# Reshaping an antibody's interface with a glutaredoxin

Target, a Lachnospiraceae glutaredoxin: MRVTLIGSHLCPDTVAAMNRLLAEGAEIEYKDILSCHRDLREYLNLRDNSPVFDEVRGTDRLGVPCFITEDGTVTLDIADVLGHR

Starting antibody Fv: VH: QVQLVQSGAEVKKPGASVKVSCKASGYNFLSHFIHWVRQAPGQGLEWMGWIIPAIPYSNFAQIFQGRVTLTRDTSISTAYMDLNRLKSDDTAVYYCARLEIDEEEYHIVGMDVWGAGTTVTVSS VL: DIQMTQSPSSLSASVGDRVTITCQASQDIDDYLNWYQQQPGKAPKLLIYDASTLQTGVPSRFSGSGSGTDFTFTISSLQPEDIGTYYCQQNHDGFTFGGGTKLEIK

In silico complex, binder last:
Amino acid sequence: MRVTLIGSHLCPDTVAAMNRLLAEGAEIEYKDILSCHRDLREYLNLRDNSPVFDEVRGTDRLGVPCFITEDGTVTLDIADVLGHR
Amino acid sequence: QVQLVQSGAEVKKPGASVKVSCKASGYNFLSHFIHWVRQAPGQGLEWMGWIIPAIPYSNFAQIFQGRVTLTRDTSISTAYMDLNRLKSDDTAVYYCARLEIDEEEYHIVGMDVWGAGTTVTVSS
Amino acid sequence: DIQMTQSPSSLSASVGDRVTITCQASQDIDDYLNWYQQQPGKAPKLLIYDASTLQTGVPSRFSGSGSGTDFTFTISSLQPEDIGTYYCQQNHDGFTFGGGTKLEIK
């Protein structure tokens, strides 16, 4: 499976998600929100506009790791990526 | 203080490979990207790629795709740059640099700490 | 593929002169442009980030301005220790350096 992982190398949950996806054989496009301004801006656009982030907006939480599946579905739940339940 | 200490000069023949090391001290090695930049004699700076020490993930300039490998050993706070199938125009000084960020402001600053450079000479 | 074009490629100026270097991006990069100084025989040193923000410890005679595609770096009163090559660098999408401007003291 192919997935975009948006996260931060300073976030333990991002590191755990990367390791879990690698163990499942995923093909990962990783975007760190602190790698360059474009990746930060792309993340902020999602956080500001996607309903997935409704509970995140207005709080101190970042909402990372964030997953984008090959069909373009945005989710904060790795189970949605792993395709079960 | 924050330091990046690079390995010594290398002389190589065309077709060989080189591995340059970059040892970090004075900060948490896992908290910052390490970039690699080279400079051919009399030329400008050329960005090569970066590695994230905390996550085994790296990115490269398109022209180096397939020839450069970036690795690290977190137990000794050291980043490595391997360049293979060397050509004479790979003769350059190779720098490592730390990308400074302001994580409280979610802000990217720039390459604030540089190694002194490693001269790699490729000649027959 | 954001290309950075720097002008002039070299210049010569006297101590006390105002020096201006320009940098042009091939596409809009907002204010995500840095300036580095490389003195002869040394590694580059970050002077300015976000087009106009001085890095800690950098003398106030250095300044930067611009946004979008056109950027300017200025030394208000050139000092002997300012000899070297100056590079712009975008970090909007990837990391691309300009060709450099070699500054000599006459």

The site includes a patch around target His9, Met18 and Tyr30, and a stretch from Asp32 to Arg41. Binder residues are marked HC (heavy chain) or LC (light chain), unmarked residues are the target's, and numbering is sequential along each chain. All structures and outcomes are computed predictions, not measurements.

Each mutant is made from the running best, initially the starting design, and only improvements carry forward.

## Mutant 1

Problem: Do HC phenylalanine 33 to tyrosine, HC tyrosine 57 to leucine and HC isoleucine 108 to methionine make a better or a worse binder?

Solution: A far worse binder is predicted. Originally, HC Phe33 rests against His9, Asp32, Leu34 and Ser35, HC Tyr57 against Tyr30, and HC Ile108 against Leu34, Cys36 and His37. The mutant cannot be placed reliably, so the cause stays open.

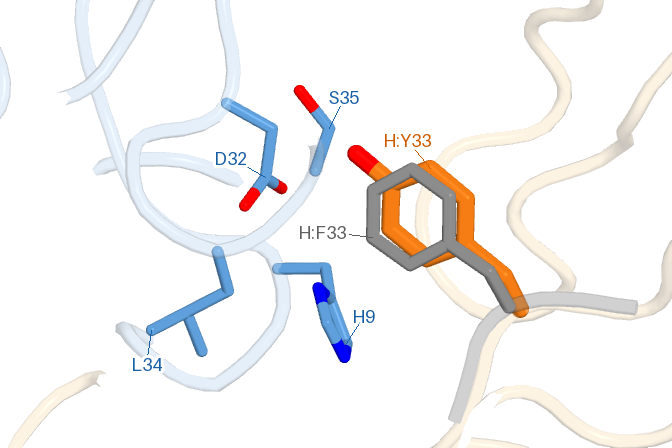
HC phenylalanine 33 to tyrosine, old side chain gray and new orange, with target His9, Asp32, Leu34 and Ser35 in blue. Throughout, dashed lines are the polar contacts of just the one model drawn; the text follows the consensus of the predictions, so the two can differ.

## Mutant 2

Problem: Do HC isoleucine 52 to arginine, HC tyrosine 106 to leucine and LC aspartate 50 to asparagine hurt or help?

Solution: They greatly hurt predicted binding. Beforehand, HC Ile52 meets His9 and Tyr30, HC Tyr106 meets Ile33 and Leu62, and LC Asp50 grazes His37. A long, charged arginine may fit poorly, but the new arrangement is uncertain.

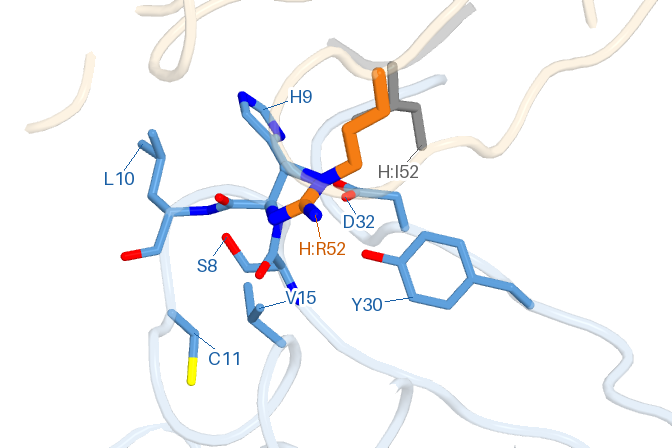
HC isoleucine 52 to arginine, with target His9, Tyr30 and Asp32.

## Mutant 3

Problem: Do HC phenylalanine 33 to serine, HC isoleucine 55 to leucine and HC leucine 99 to glycine undermine the running best?

Solution: Yes, they undermine predicted binding. They remove the HC Phe33 ring, reshape HC Ile55 where it meets His9, Val15, Met18 and Tyr30, and strip HC Leu99, which brushes Leu34 and Ser35. No dependable model shows the new contacts.

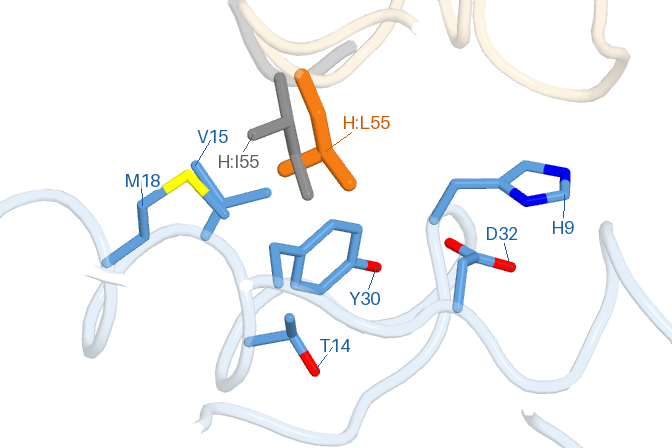
HC isoleucine 55 to leucine, with target His9, Val15, Met18 and Tyr30.

## Mutant 4

Problem: Is the binder better or worse with HC isoleucine 108 to histidine and LC tyrosine 32 to leucine?

Solution: It is predicted to be worse. Both original residues lie against His37, so packing there may suffer, although the mutant's position is unresolved.

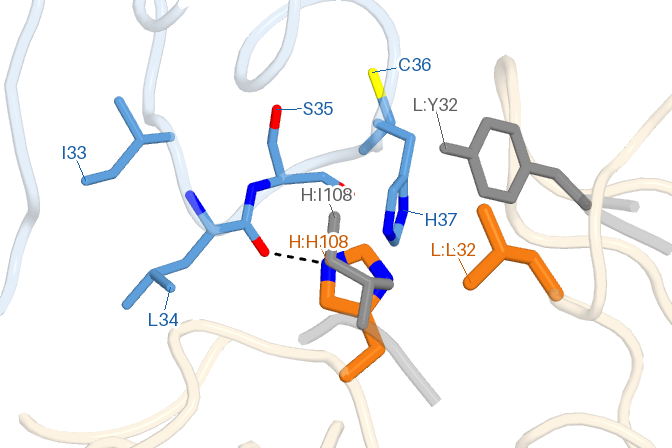
HC isoleucine 108 to histidine and LC tyrosine 32 to leucine, with target Leu34, Cys36 and His37.

## Mutant 5

Problem: Do HC isoleucine 55 to glutamine and HC histidine 107 to valine hurt or help?

Solution: They hurt predicted binding. HC His107 only skims Leu34 and His37, whereas HC Ile55 covers nonpolar Val15 and Met18. Polar glutamine may suit that patch less well, but its contacts cannot be assigned.

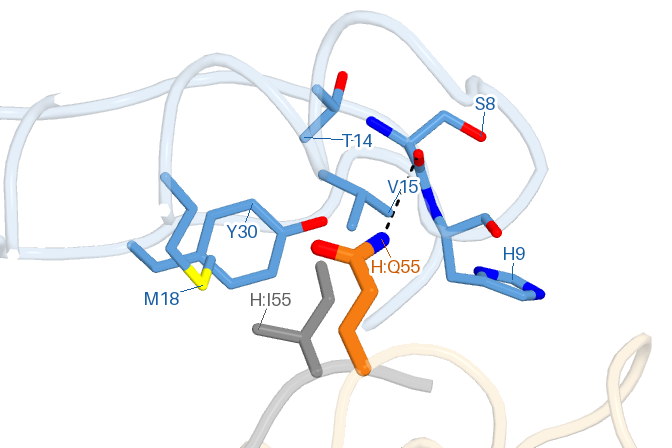
HC isoleucine 55 to glutamine, with target Val15, Met18 and Tyr30.

## Mutant 6

Problem: Do HC asparagine 28 to threonine, HC serine 31 to tyrosine and HC phenylalanine 33 to proline undermine the running best?

Solution: No, they build on it with a large predicted gain, and all carry forward. HC Tyr31 keeps the backbone hydrogen bond to His9 and adds packing against Leu10, a plausible partner for its ring. HC Pro33 only grazes His9 and Ser35, while HC Trp50 and HC Ile108 gain contact with Ser35, perhaps because the bulky phenylalanine is gone. HC position 28 makes no lasting contact in either form.

LC Asn91 and LC His92 lose their backbone hydrogen bonds with His37 and Arg38, and LC His92 gains one to Arg41. No mutation can be credited alone.

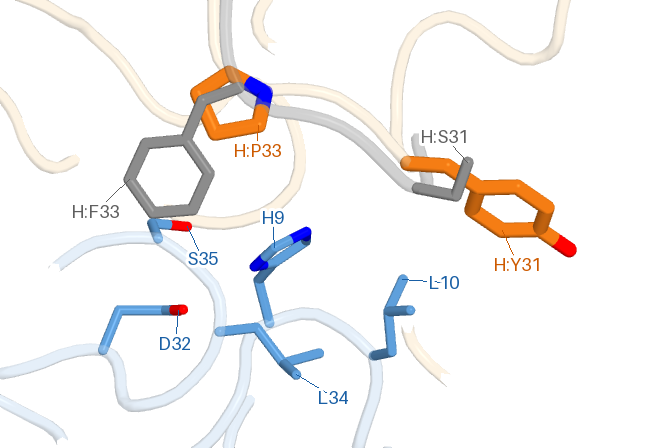
HC phenylalanine 33 to proline and HC serine 31 to tyrosine, with target His9, Leu10 and Ser35.

## Mutant 7

Problem: Does HC alanine 54 to glycine make a better or a worse binder?

Solution: A better binder is predicted, and it becomes the running best. Alanine presses on His9, whereas glycine just brushes His9 and Val15. Nearby HC Pro56 now reaches Leu22, suggesting that a smaller, more flexible residue lets the loop settle against the target helix.

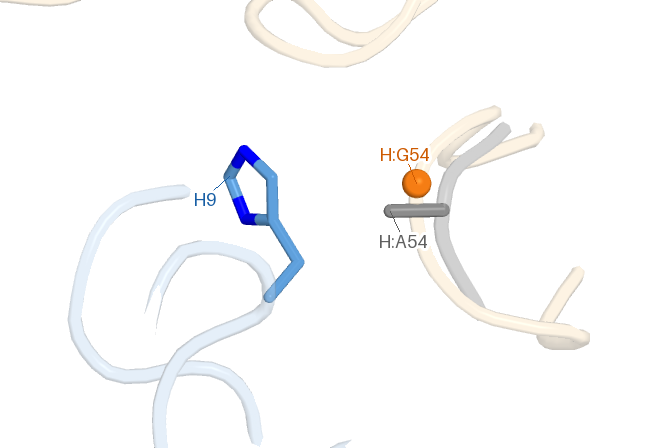
HC alanine 54 to glycine, with target His9.

## Mutant 8

Problem: Does LC asparagine 91 to leucine hurt or help?

Solution: It hurts predicted binding. Asparagine sits against His37, which leucine hardly reaches. LC Asp93 also loses a salt bridge with Arg41, and new packing of HC Ile108 against Leu34 apparently fails to compensate.

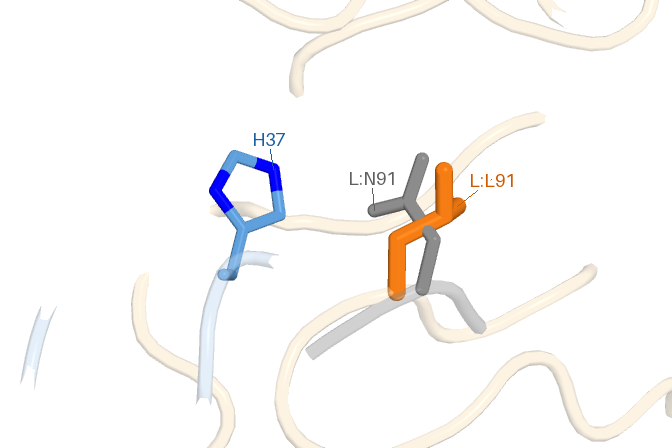
LC asparagine 91 to leucine, with target His37.

## Mutant 9

Problem: Does LC histidine 92 to phenylalanine undermine what the running best does well?

Solution: Yes, predicted binding weakens. Phenylalanine extends the packing from Arg41 to His37 and Arg38, and the backbone hydrogen bond shifts from Arg41 to Arg38. Arg41 switches its salt bridge from LC Asp93 to LC Asp30. These exchanges do not clearly explain the decline.

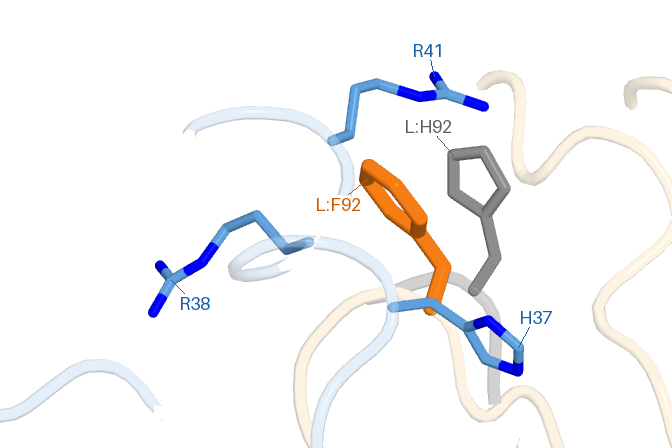
LC histidine 92 to phenylalanine, with target His37, Arg38 and Arg41.

## Mutant 10

Problem: Is the binder better or worse with HC glutamate 103 to alanine and HC tyrosine 106 to phenylalanine?

Solution: It is predicted to be better, and both mutations stay. HC Ala103 keeps contact with Leu34 but gives up Leu10. HC Phe106 retains Ile33, Leu34 and Leu62 and adds Leu40. Shedding a charge and a hydroxyl plausibly suits this hydrophobic surface, though their effects cannot be separated.

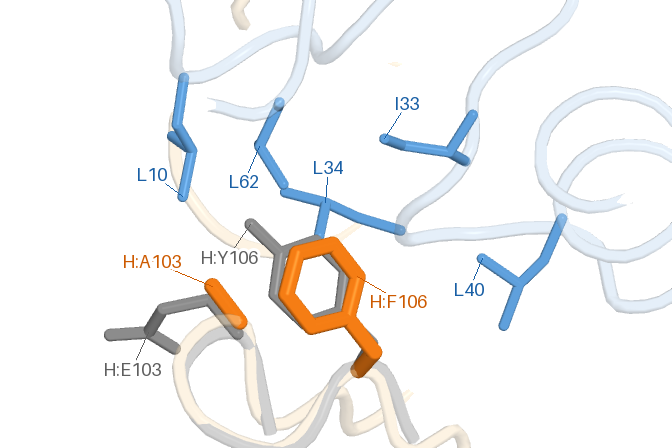
HC tyrosine 106 to phenylalanine and HC glutamate 103 to alanine, with target Ile33, Leu34, Leu40 and Leu62.

## Mutant 11

Problem: Do HC tyrosine 57 to isoleucine and LC phenylalanine 95 to tyrosine hurt or help?

Solution: They hurt predicted binding badly. HC position 57 leaves Tyr30 for Met18 and Ile28, HC Ile55 loses Thr14 and Val15, and HC Ala103 loses Leu34. LC Tyr95 turns a faint contact with Ser35 into a hydrogen bond to its backbone, seemingly too little to offset the disturbed packing.

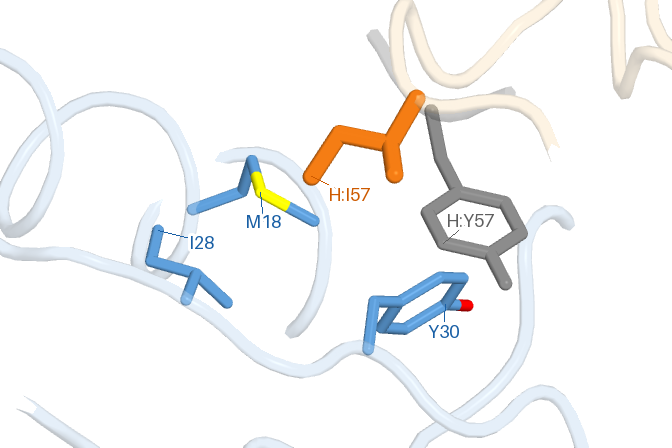
HC tyrosine 57 to isoleucine, with target Met18, Ile28 and Tyr30.

## Mutant 12

Problem: Does LC aspartate 93 to asparagine undermine the running best?

Solution: No, it is predicted to keep pace, though it is not retained. Asparagine still lies against Arg38 but trades that salt bridge for a hydrogen bond to Arg41, suggesting the charge is dispensable.

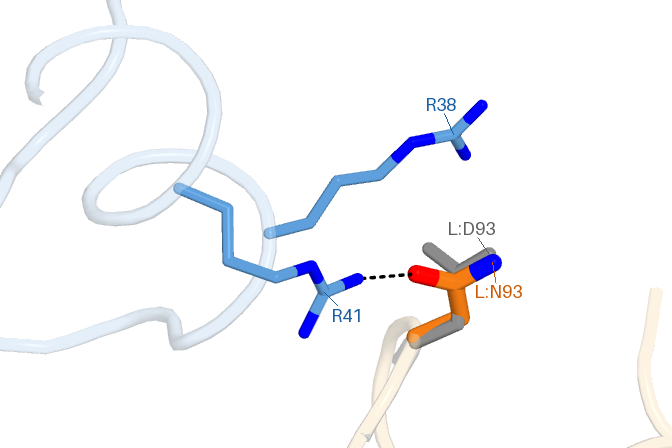
LC aspartate 93 to asparagine, with target Arg38 and Arg41.

## Mutant 13

Problem: Do HC proline 56 to lysine and HC tyrosine 57 to lysine make a better or a worse binder?

Solution: A far worse binder is predicted. HC Lys57 still meets Tyr30, but HC Lys56 abandons proline's contacts with Met18 and Leu22, and HC Ile55 loses Thr14 and Val15. Flexible, charged side chains probably suit this largely nonpolar helix face poorly.

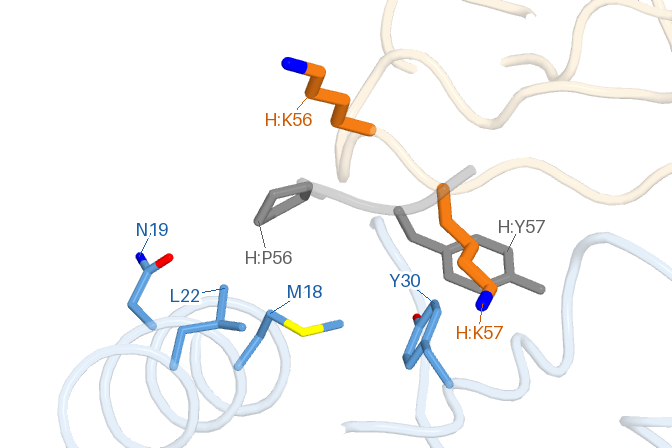
HC proline 56 and HC tyrosine 57 to lysine, with target Met18, Leu22 and Tyr30.

## Mutant 14

Problem: Do HC proline 56 to phenylalanine, HC leucine 99 to threonine and HC phenylalanine 106 to aspartate hurt or help?

Solution: They severely hurt predicted binding. None of the new residues holds a steady contact. HC position 56 loses Met18 and Leu22, HC position 99 its light touch on Ser35, and HC position 106 its whole hydrophobic patch, where burying aspartate would likely be costly.

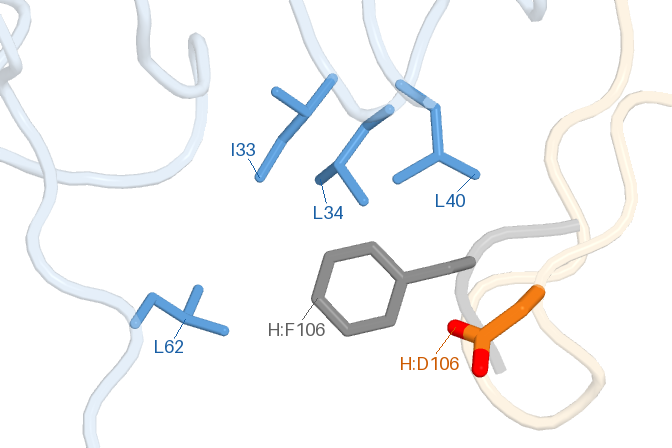
HC phenylalanine 106 to aspartate, with target Ile33, Leu34, Leu40 and Leu62.

## Mutant 15

Problem: Do HC tyrosine 31 to lysine, HC glycine 54 to alanine and HC isoleucine 55 to valine undermine the running best?

Solution: Yes, predicted binding falls. HC Lys31 preserves the His9 and Leu10 contacts, but the shorter HC Val55 loses Thr14 and Val15. HC Ala54 skims His9 and Val15 as glycine does, yet reverses an earlier improvement and may also contribute.

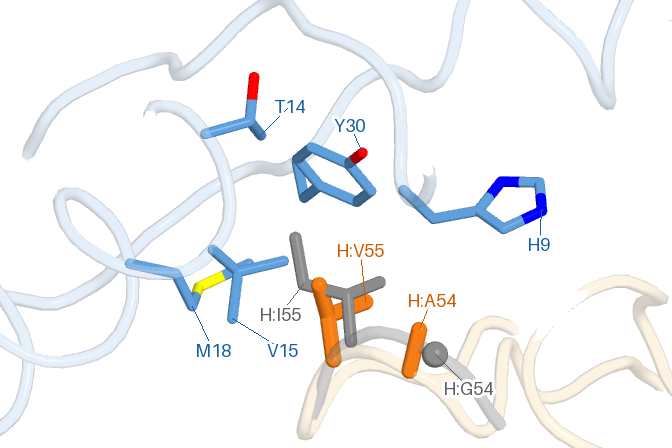
HC isoleucine 55 to valine and HC glycine 54 to alanine, with target His9, Thr14 and Val15.

## What does this target want?

The overall best is mutant 10, which includes the mutations of mutants 6 and 7 and is predicted to bind far better than the start.

Its sequence: VH: QVQLVQSGAEVKKPGASVKVSCKASGYTFLYHPIHWVRQAPGQGLEWMGWIIPGIPYSNFAQIFQGRVTLTRDTSISTAYMDLNRLKSDDTAVYYCARLEIDAEEFHIVGMDVWGAGTTVTVSS VL: DIQMTQSPSSLSASVGDRVTITCQASQDIDDYLNWYQQQPGKAPKLLIYDASTLQTGVPSRFSGSGSGTDFTFTISSLQPEDIGTYYCQQNHDGFTFGGGTKLEIK

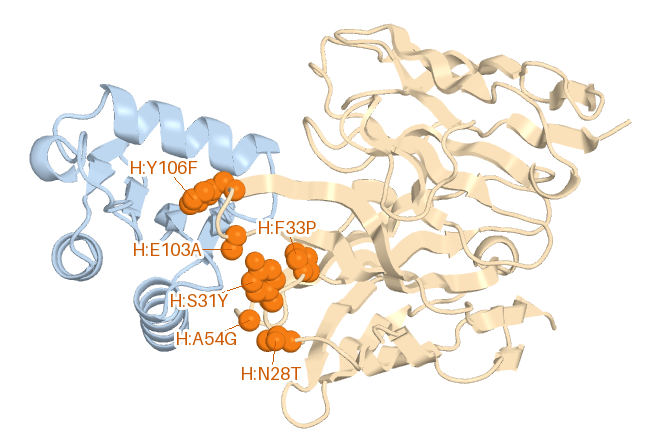
The final complex, target pale blue and binder pale orange, with changed side chains as orange spheres.

The predictions favor hydrophobic packing on two patches. HC Ile55, HC Pro56 and aromatic HC Tyr57 cover Val15, Met18, Leu22 and Tyr30, helped by HC Gly54. HC Ala103, HC Phe106 and HC Ile108 cover the surface around Leu34. Near His9, they favor HC Tyr31 with compact HC Pro33 and nonpolar HC Ile52. Only the glycine's benefit is shown in isolation.

Around His37, Arg38 and Arg41, the predictions favor aromatic LC Tyr32, polar LC Asn91 and LC His92, and either aspartate or asparagine at LC position 93. They disfavor hydrophobic replacements at LC positions 91 and 92. Judging from combined mutations, they also disfavor charges on the nonpolar patches and replacing HC Ile55, HC Pro56, HC Tyr57 or HC Ile108.